# Mutating a nanobody against an integron gene cassette protein

Target, an integron gene cassette protein: MKKTFALTHEKKAPARLVDAIKNELKKYLKRERAKALPNDVDFWDFACRFGADEASAKPLHLAEMNAALDQAEATGWTSCYIEIIAKPGHRSTKG

Starting nanobody, numbered sequentially along the chain: QVQLQESGGGLVQPGSSLRLSCAASGFTFDKYAMHWVRQAPGKGPEWVSIIDSSEFYINYATSVKGRFSISRDNPSKTLYLQMNSLRPEDSAVYYCARQRLGSKDYESLVGIDYRGQGTQVTVSS

Structure prediction before any mutation:
Amino acid sequence: MKKTFALTHEKKAPARLVDAIKNELKKYLKRERAKALPNDVDFWDFACRFGADEASAKPLHLAEMNAALDQAEATGWTSCYIEIIAKPGHRSTKG
Amino acid sequence: QVQLQESGGGLVQPGSSLRLSCAASGFTFDKYAMHWVRQAPGKGPEWVSIIDSSEFYINYATSVKGRFSISRDNPSKTLYLQMNSLRPEDSAVYYCARQRLGSKDYESLVGIDYRGQGTQVTVSS
Repeated sequence: MKKTFALTHEKKAPARLVDAIKNELKKYLKRERAKALPNDVDFWDFACRFGADEASAKPLHLAEMNAALDQAEATGWTSCYIEIIAKPGHRSTKG
Repeated sequence: QVQLQESGGGLVQPGSSLRLSCAASGFTFDKYAMHWVRQAPGKGPEWVSIIDSSEFYINYATSVKGRFSISRDNPSKTLYLQMNSLRPEDSAVYYCARQRLGSKDYESLVGIDYRGQGTQVTVSS
């Protein structure tokens, strides 16, 4: 996913827009985790970037995404760019 | 006052499944990442799994990946751990634990500020 989201709307409060974004991300991540794994891949992990736009976006740990969205709302951003790219995850132990 | 109450432990045979539950109260559950931690007799605590408040980030200790599944239900303020294909080495007291706000230690005990009383899981051949 590489997508820009509006944080302002003529009819919706910013908090409602943020809640909708969070729900979309939750559904996206659930779908990506459920995809068939390529050979030598044990699970899907994710690389994330976040910012006010694509040009200013910086790496972000996925565990920090919820707080980053809340902060963007609280700061009064008019939009945000979210990038979440699935990457191979590997278990080091053999069962 | 923060309270975490685990349940669902028991004595089972190898290969069995168990589902642990943790009832949370005294804090805004849906604002916090949550963990499972376990401690076997005579050993130090071992981090098991994390799920963040929005279920964006989910991860597991290497020893349990593929066998354990963490989940949460924010409306009921409940954390779960589904444990499949249980082994004798999974025998431990299992604790529900809360991530301290602002901590970036997502896969360790360092980020935890509260844990419950624990529930005993015993896997015996």

All structures and outcomes here were computed, and none was measured.

## E55V

The predicted binding verdict on E55V was that it worsened, so the starting design stayed. In the binder's CDR2 loop, E55 had rested against target K26 and formed a salt bridge with it. The mutant could not be placed reliably on the target. Valine is short and uncharged, and may have been unable either to reach that lysine or to attract it.

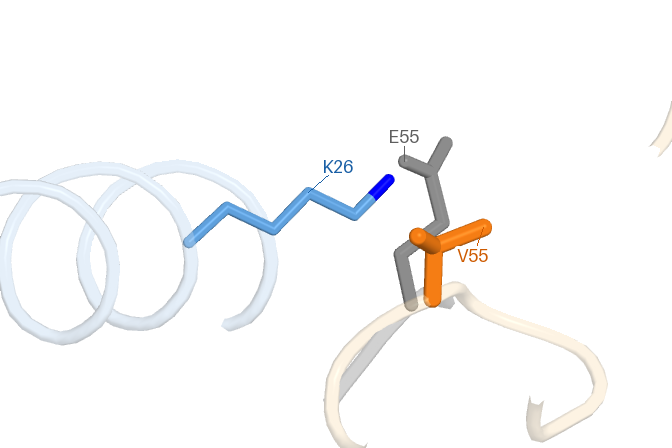
E55V beside target K26, with the old side chain gray, the new one orange and target residues blue. Dashes in these pictures mark polar contacts in a single prediction; the text counts only contacts that most of the models share.

## Y57R

The predicted call on Y57R was sharply reduced binding. Y57, in CDR2, had lain against target H61, L62 and A63, whereas the mutant had no dependable bound arrangement. This largely nonpolar patch probably offered little to repay the cost of burying a charge.

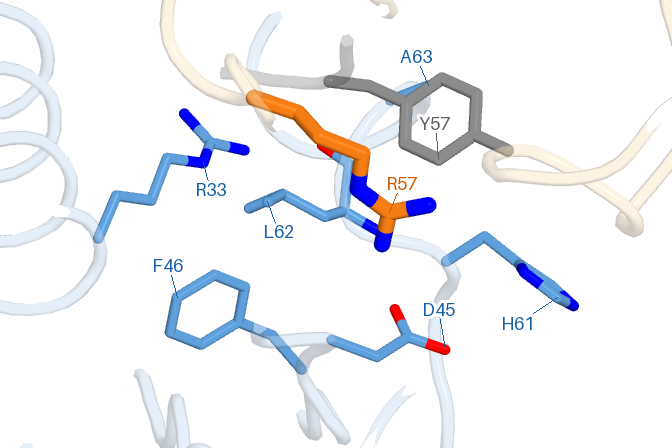
Y57R with target R33, D45, F46, H61, L62 and A63.

## A33I

For A33I, binding was expected to rise, and this mutant became the best design so far. In CDR1, alanine had made no lasting contact, while isoleucine just reached target A63. Binder N59 also gained a hydrogen bond to target R91. The larger side chain may have filled spare space or supported the neighboring loop.

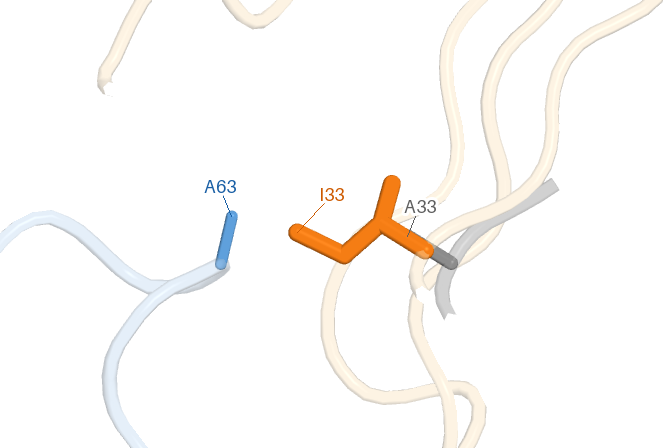
A33I beside target A63.

## F56W

F56W was flagged as much looser in predicted binding than the best design so far. F56 in CDR2 had nestled among target K22, L25, K26, L29, L62, M65 and N66. Tryptophan kept these partners and hydrogen-bonded to the backbone of target K22, while binder K31 gained a salt bridge to target D70.

However, binder S54 and E55 lost their packing against target N66 and K26, respectively, and binder Y60 lost a backbone hydrogen bond to target R91. The bigger ring probably displaced its neighbors.

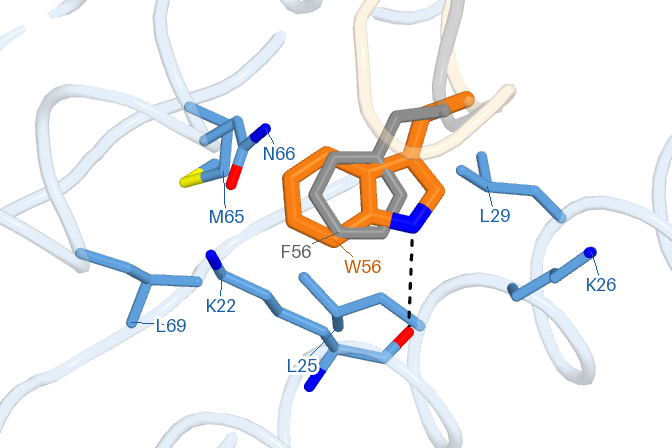
F56W among target K22, L25, K26, L29, M65, N66 and L69.

## S54A/F56I

The computed verdict on S54A/F56I was improved binding, and both CDR2 mutations were carried forward. Position 54 exchanged a hydrogen bond and packing with target N66 for contact with target K22. I56 covered less of the target than phenylalanine had, but retained K22, L25, L29 and L62, along with the backbone hydrogen bond to target R33. Compact nonpolar side chains may have fitted these helices better, though neither mutation was tested alone.

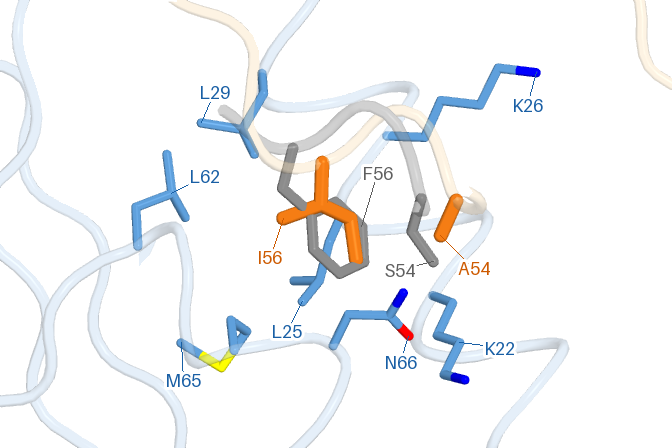
S54A/F56I with target K22, L25, K26, L29, L62, M65 and N66.

## V110E

Next came V110E, predicted to do essentially nothing to binding, and it was not kept. Neither valine nor glutamate at this CDR3 position touched the target consistently, which probably explained why the new charge was tolerated.

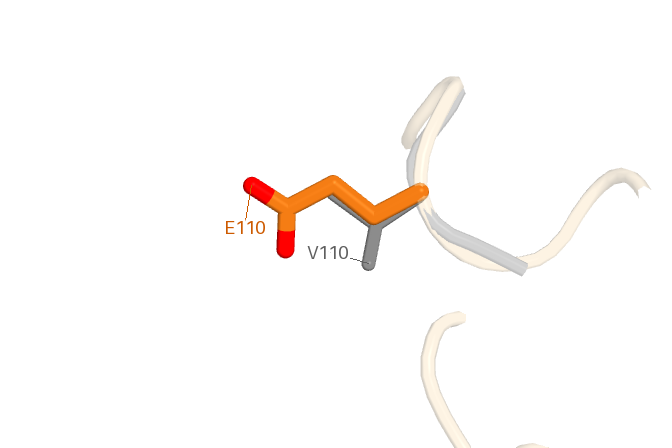
V110E with the old binder laid onto the new pose and no target residue near enough to draw.

## Y57M

With Y57M, the model expected binding to rise, and the mutation was retained. Methionine met the same target residues as tyrosine, H61, L62 and A63, and neighboring binder I58 gained a backbone hydrogen bond to target R33. A slimmer, flexible side chain may have covered the patch while letting the CDR2 backbone settle closer.

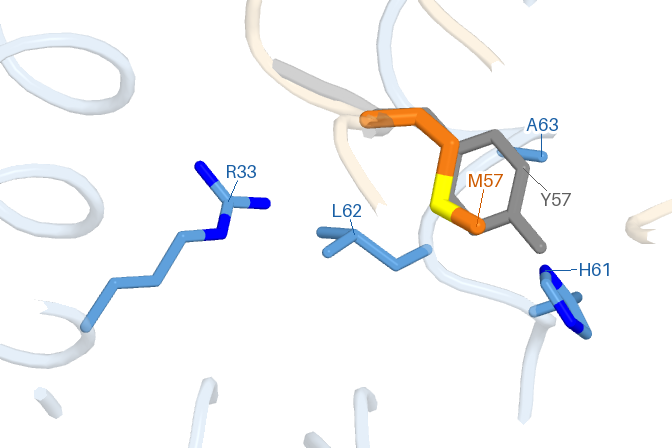
Y57M with target R33, H61, L62 and A63.

## D52E

D52E was predicted to bind far more loosely than the best design so far. D52 in CDR2 had only grazed target N66. Glutamate packed against that residue and hydrogen-bonded to it, and binder I56 gained contact with it too. These added contacts did not explain the decline.

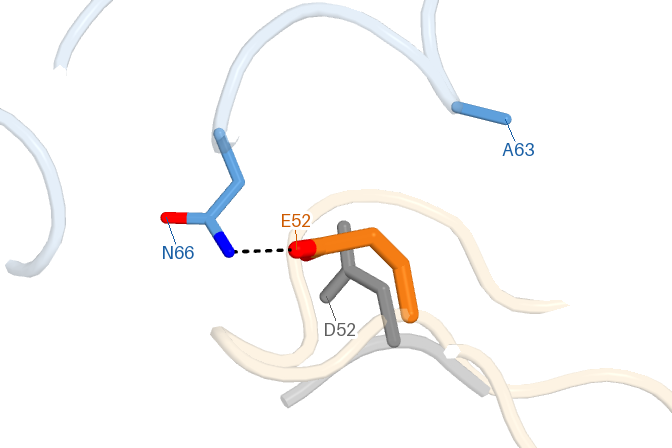
D52E near target A63 and N66.

## M57Y/L109V

The verdict on M57Y/L109V was worse predicted binding. The restored tyrosine still met target H61, L62 and A63, but the backbone hydrogen bond between binder I58 and target R33 disappeared. Position 109 in CDR3 had no persistent contact before or after. Because this mirrored Y57M, the reversal was the likelier cause, although L109V could have contributed.

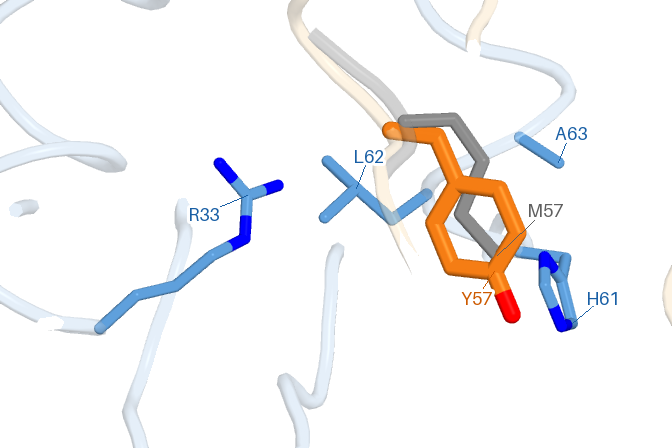
M57Y with target R33, H61, L62 and A63.

## N59V/Y106T

For N59V/Y106T, the computed call was greatly reduced binding. N59 in CDR2 had leaned on target F43, while Y106 in CDR3 had covered target H61, A63 and E64 and hydrogen-bonded to E64. No trustworthy complex emerged for the mutant. Threonine probably could not span the ring's patch, but the effects of the two mutations could not be separated.

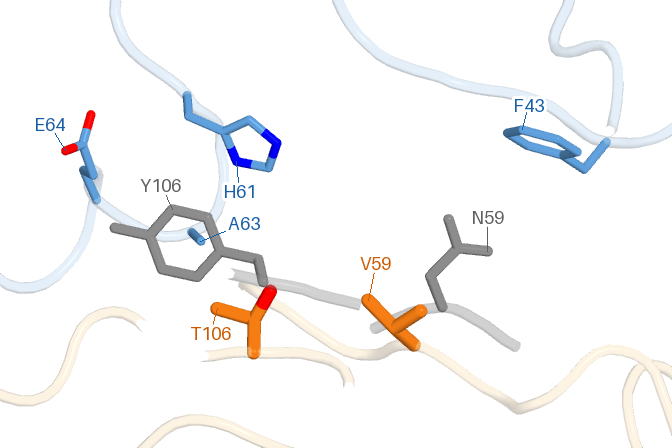
N59V/Y106T with target F43, H61, A63 and E64.

## E107T

For E107T, binding was expected to fall steeply. E107 in CDR3 had merely brushed target H61, and threonine made no regular contact. So small a contact change did not account for the result. The glutamate's charge, or its influence on loop shape, may have mattered.

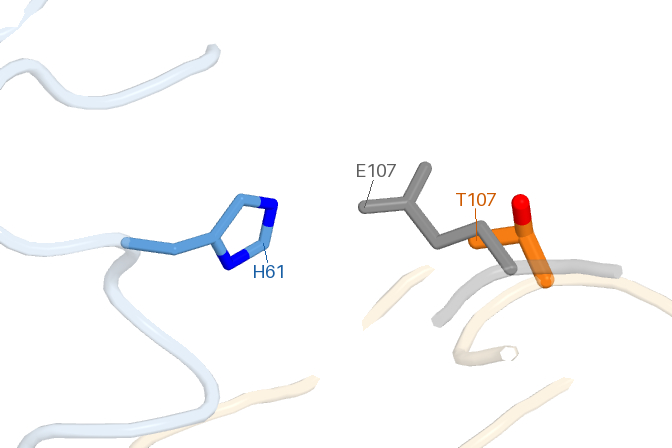
E107T near target H61.

## Y106L

Y106L was flagged as much looser in the prediction. Leucine kept only a glancing contact with target A63, giving up tyrosine's packing on target H61 and E64 and its hydrogen bond to E64. Binder M57 also lost contact with target H61. This single mutation suggested that the broad ring and its hydroxyl anchored CDR3 and helped to seat CDR2.

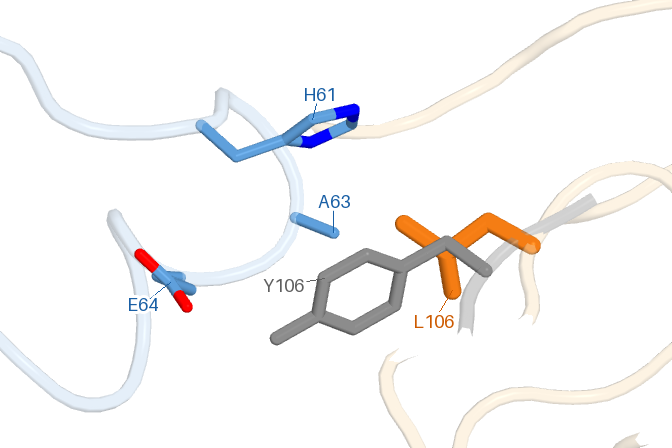
Y106L with target H61, A63 and E64.

## A54W/Y106K

The modelled verdict on A54W/Y106K was far worse binding. In the best design so far, A54 sat against target K22 and N66, and Y106 against target H61, A63 and E64. The mutant's placement was too uncertain to read contacts from. Crowding by tryptophan, loss of the tyrosine ring, or both could have been responsible.

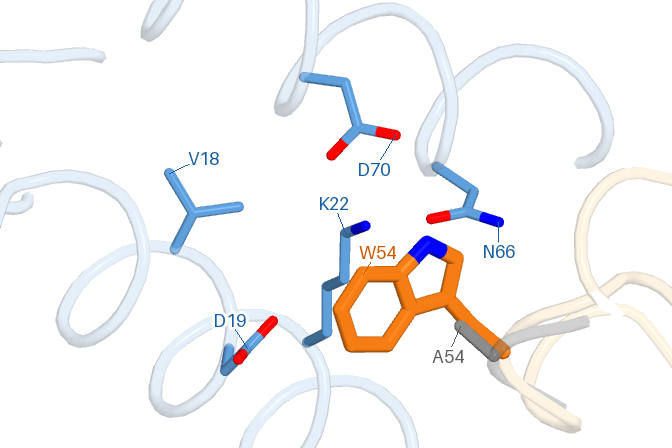
A54W laid onto the earlier design's pose, with target V18, D19, K22, N66 and D70.

## M57L/Y106I

M57L/Y106I drew a prediction of strongly reduced binding. L57 kept target A63 but lost H61 and L62, while I106 only skimmed target A63 and no longer engaged H61 or E64. Hydrophobic character alone apparently did not replace the original shapes. Since Y106L had already fared so poorly, the cost of M57L itself remained uncertain.

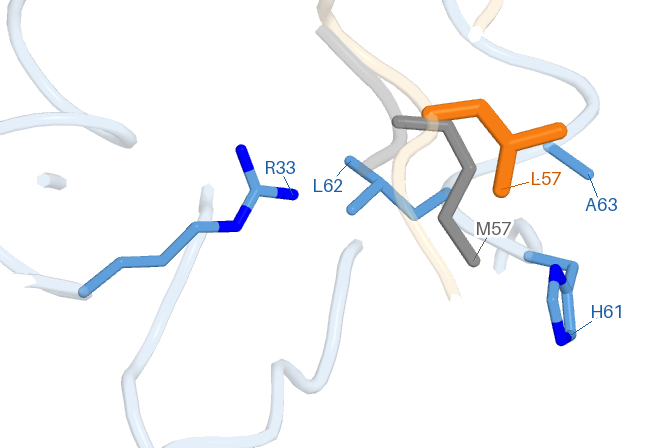
M57L with target R33, H61, L62 and A63.

## A54Q

For A54Q, the model expected a large fall in binding. Glutamine kept alanine's contact with target N66 but lost target K22. The hydrogen bonding to N66 also shifted, from binder S53 to binder D52. The longer side chain probably disturbed a closely fitted part of CDR2.

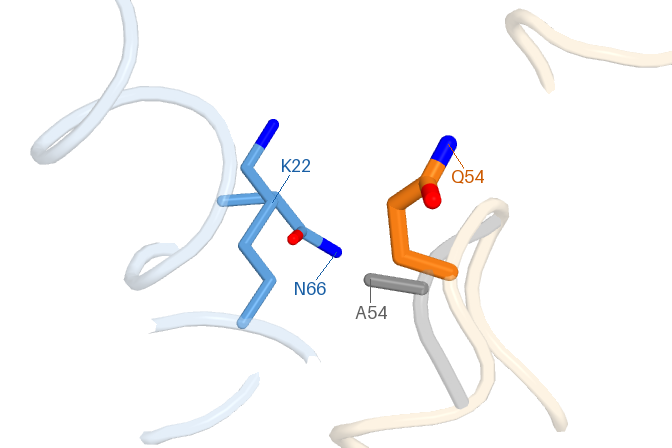
A54Q with target K22 and N66.

## Y106K/E107T

Y106K/E107T was computed to bind much more loosely than the best design so far. It removed both the tyrosine covering target H61, A63 and E64 and the glutamate beside target H61, and no convincing bound structure resulted. Lysine might in principle have paired with target E64, but there was no sign that it offset E107T, which had been costly alone.

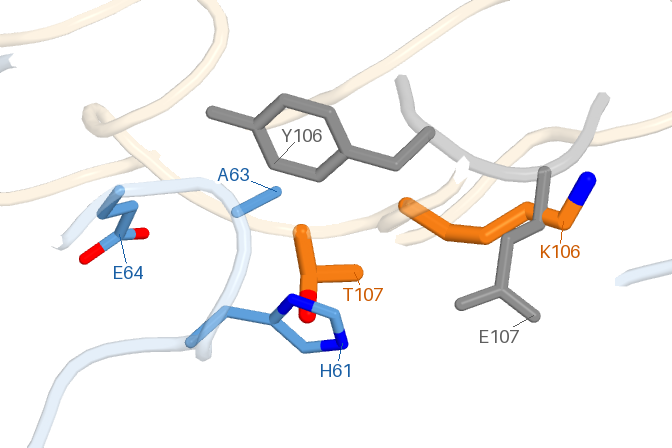
Y106K/E107T with target H61, A63 and E64.

## I33L

The verdict on I33L was roughly steady predicted binding, so isoleucine stayed. Both side chains made light contact with target A63. This CDR1 position seemed to depend more on nonpolar bulk than on where the side chain branched.

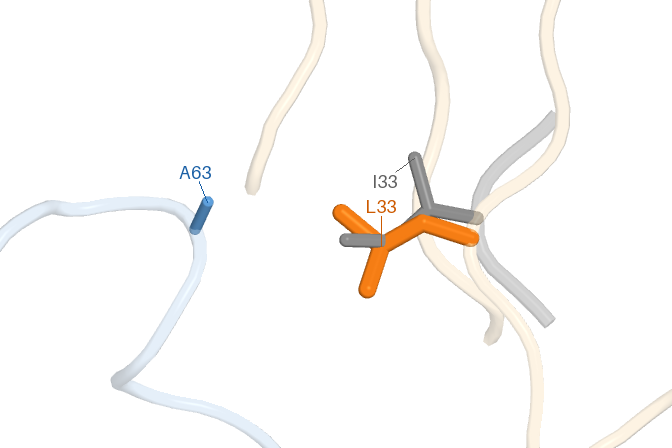
I33L beside target A63.

## E55Y/N59R

The predicted call on E55Y/N59R was enhanced binding, and both CDR2 mutations were kept. Y55 gave up the salt bridge to target K26 but still lay against it, suggesting that reach could stand in for charge. R59 preserved contact with target F43 and added a salt bridge to target D45, despite approaching the like charge of target R91.

Binder I56 gained contact with target M65 and N66, while binder K65 lost its packing on target F43. The new salt bridge was a plausible benefit, but no mutant isolated either mutation.

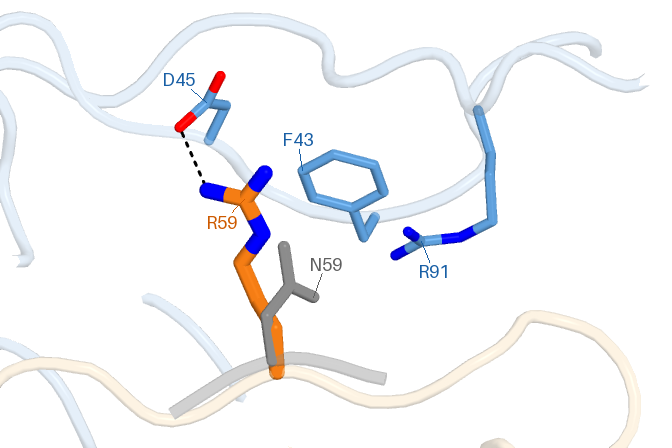
N59R with target F43, D45 and R91.

## The final design

The best design overall carried A33I/S54A/E55Y/F56I/Y57M/N59R and ranked far above the start in predicted binding.

Final sequence: QVQLQESGGGLVQPGSSLRLSCAASGFTFDKYIMHWVRQAPGKGPEWVSIIDSAYIMIRYATSVKGRFSISRDNPSKTLYLQMNSLRPEDSAVYYCARQRLGSKDYESLVGIDYRGQGTQVTVSS

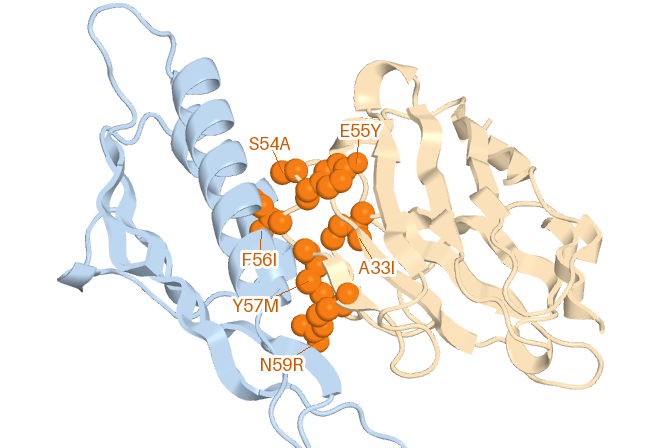
The final complex, with the target pale blue, the binder pale orange and side chains that differ from the start as orange spheres.

## What this target wanted from a binder

The predictions favored a closely fitted CDR2. Binder I56 lay among the target's helices around L25, L29 and L62, and flexible M57 covered target H61, L62 and A63. Backbone hydrogen bonds tied binder I56 and I58 to target R33, and binder S53 hydrogen-bonded to target N66. A small residue at binder position 54 and aspartate at 52 were preferred. Y55 and R59 were favored as a pair, the ring against target K26 and the positive charge beside target D45.

In CDR3, the predictions favored tyrosine at 106, which shared target E64 with a salt bridge from binder K104, and glutamate at 107, which paired with target R91 in the final complex. In CDR1, either isoleucine or leucine suited position 33.

On the binder, the predictions argued against valine at 55, arginine at 57, and replacing Y106 or E107. They also disfavored extra length or bulk at 52, 54 and 56, even when the mutant gained a hydrogen bond.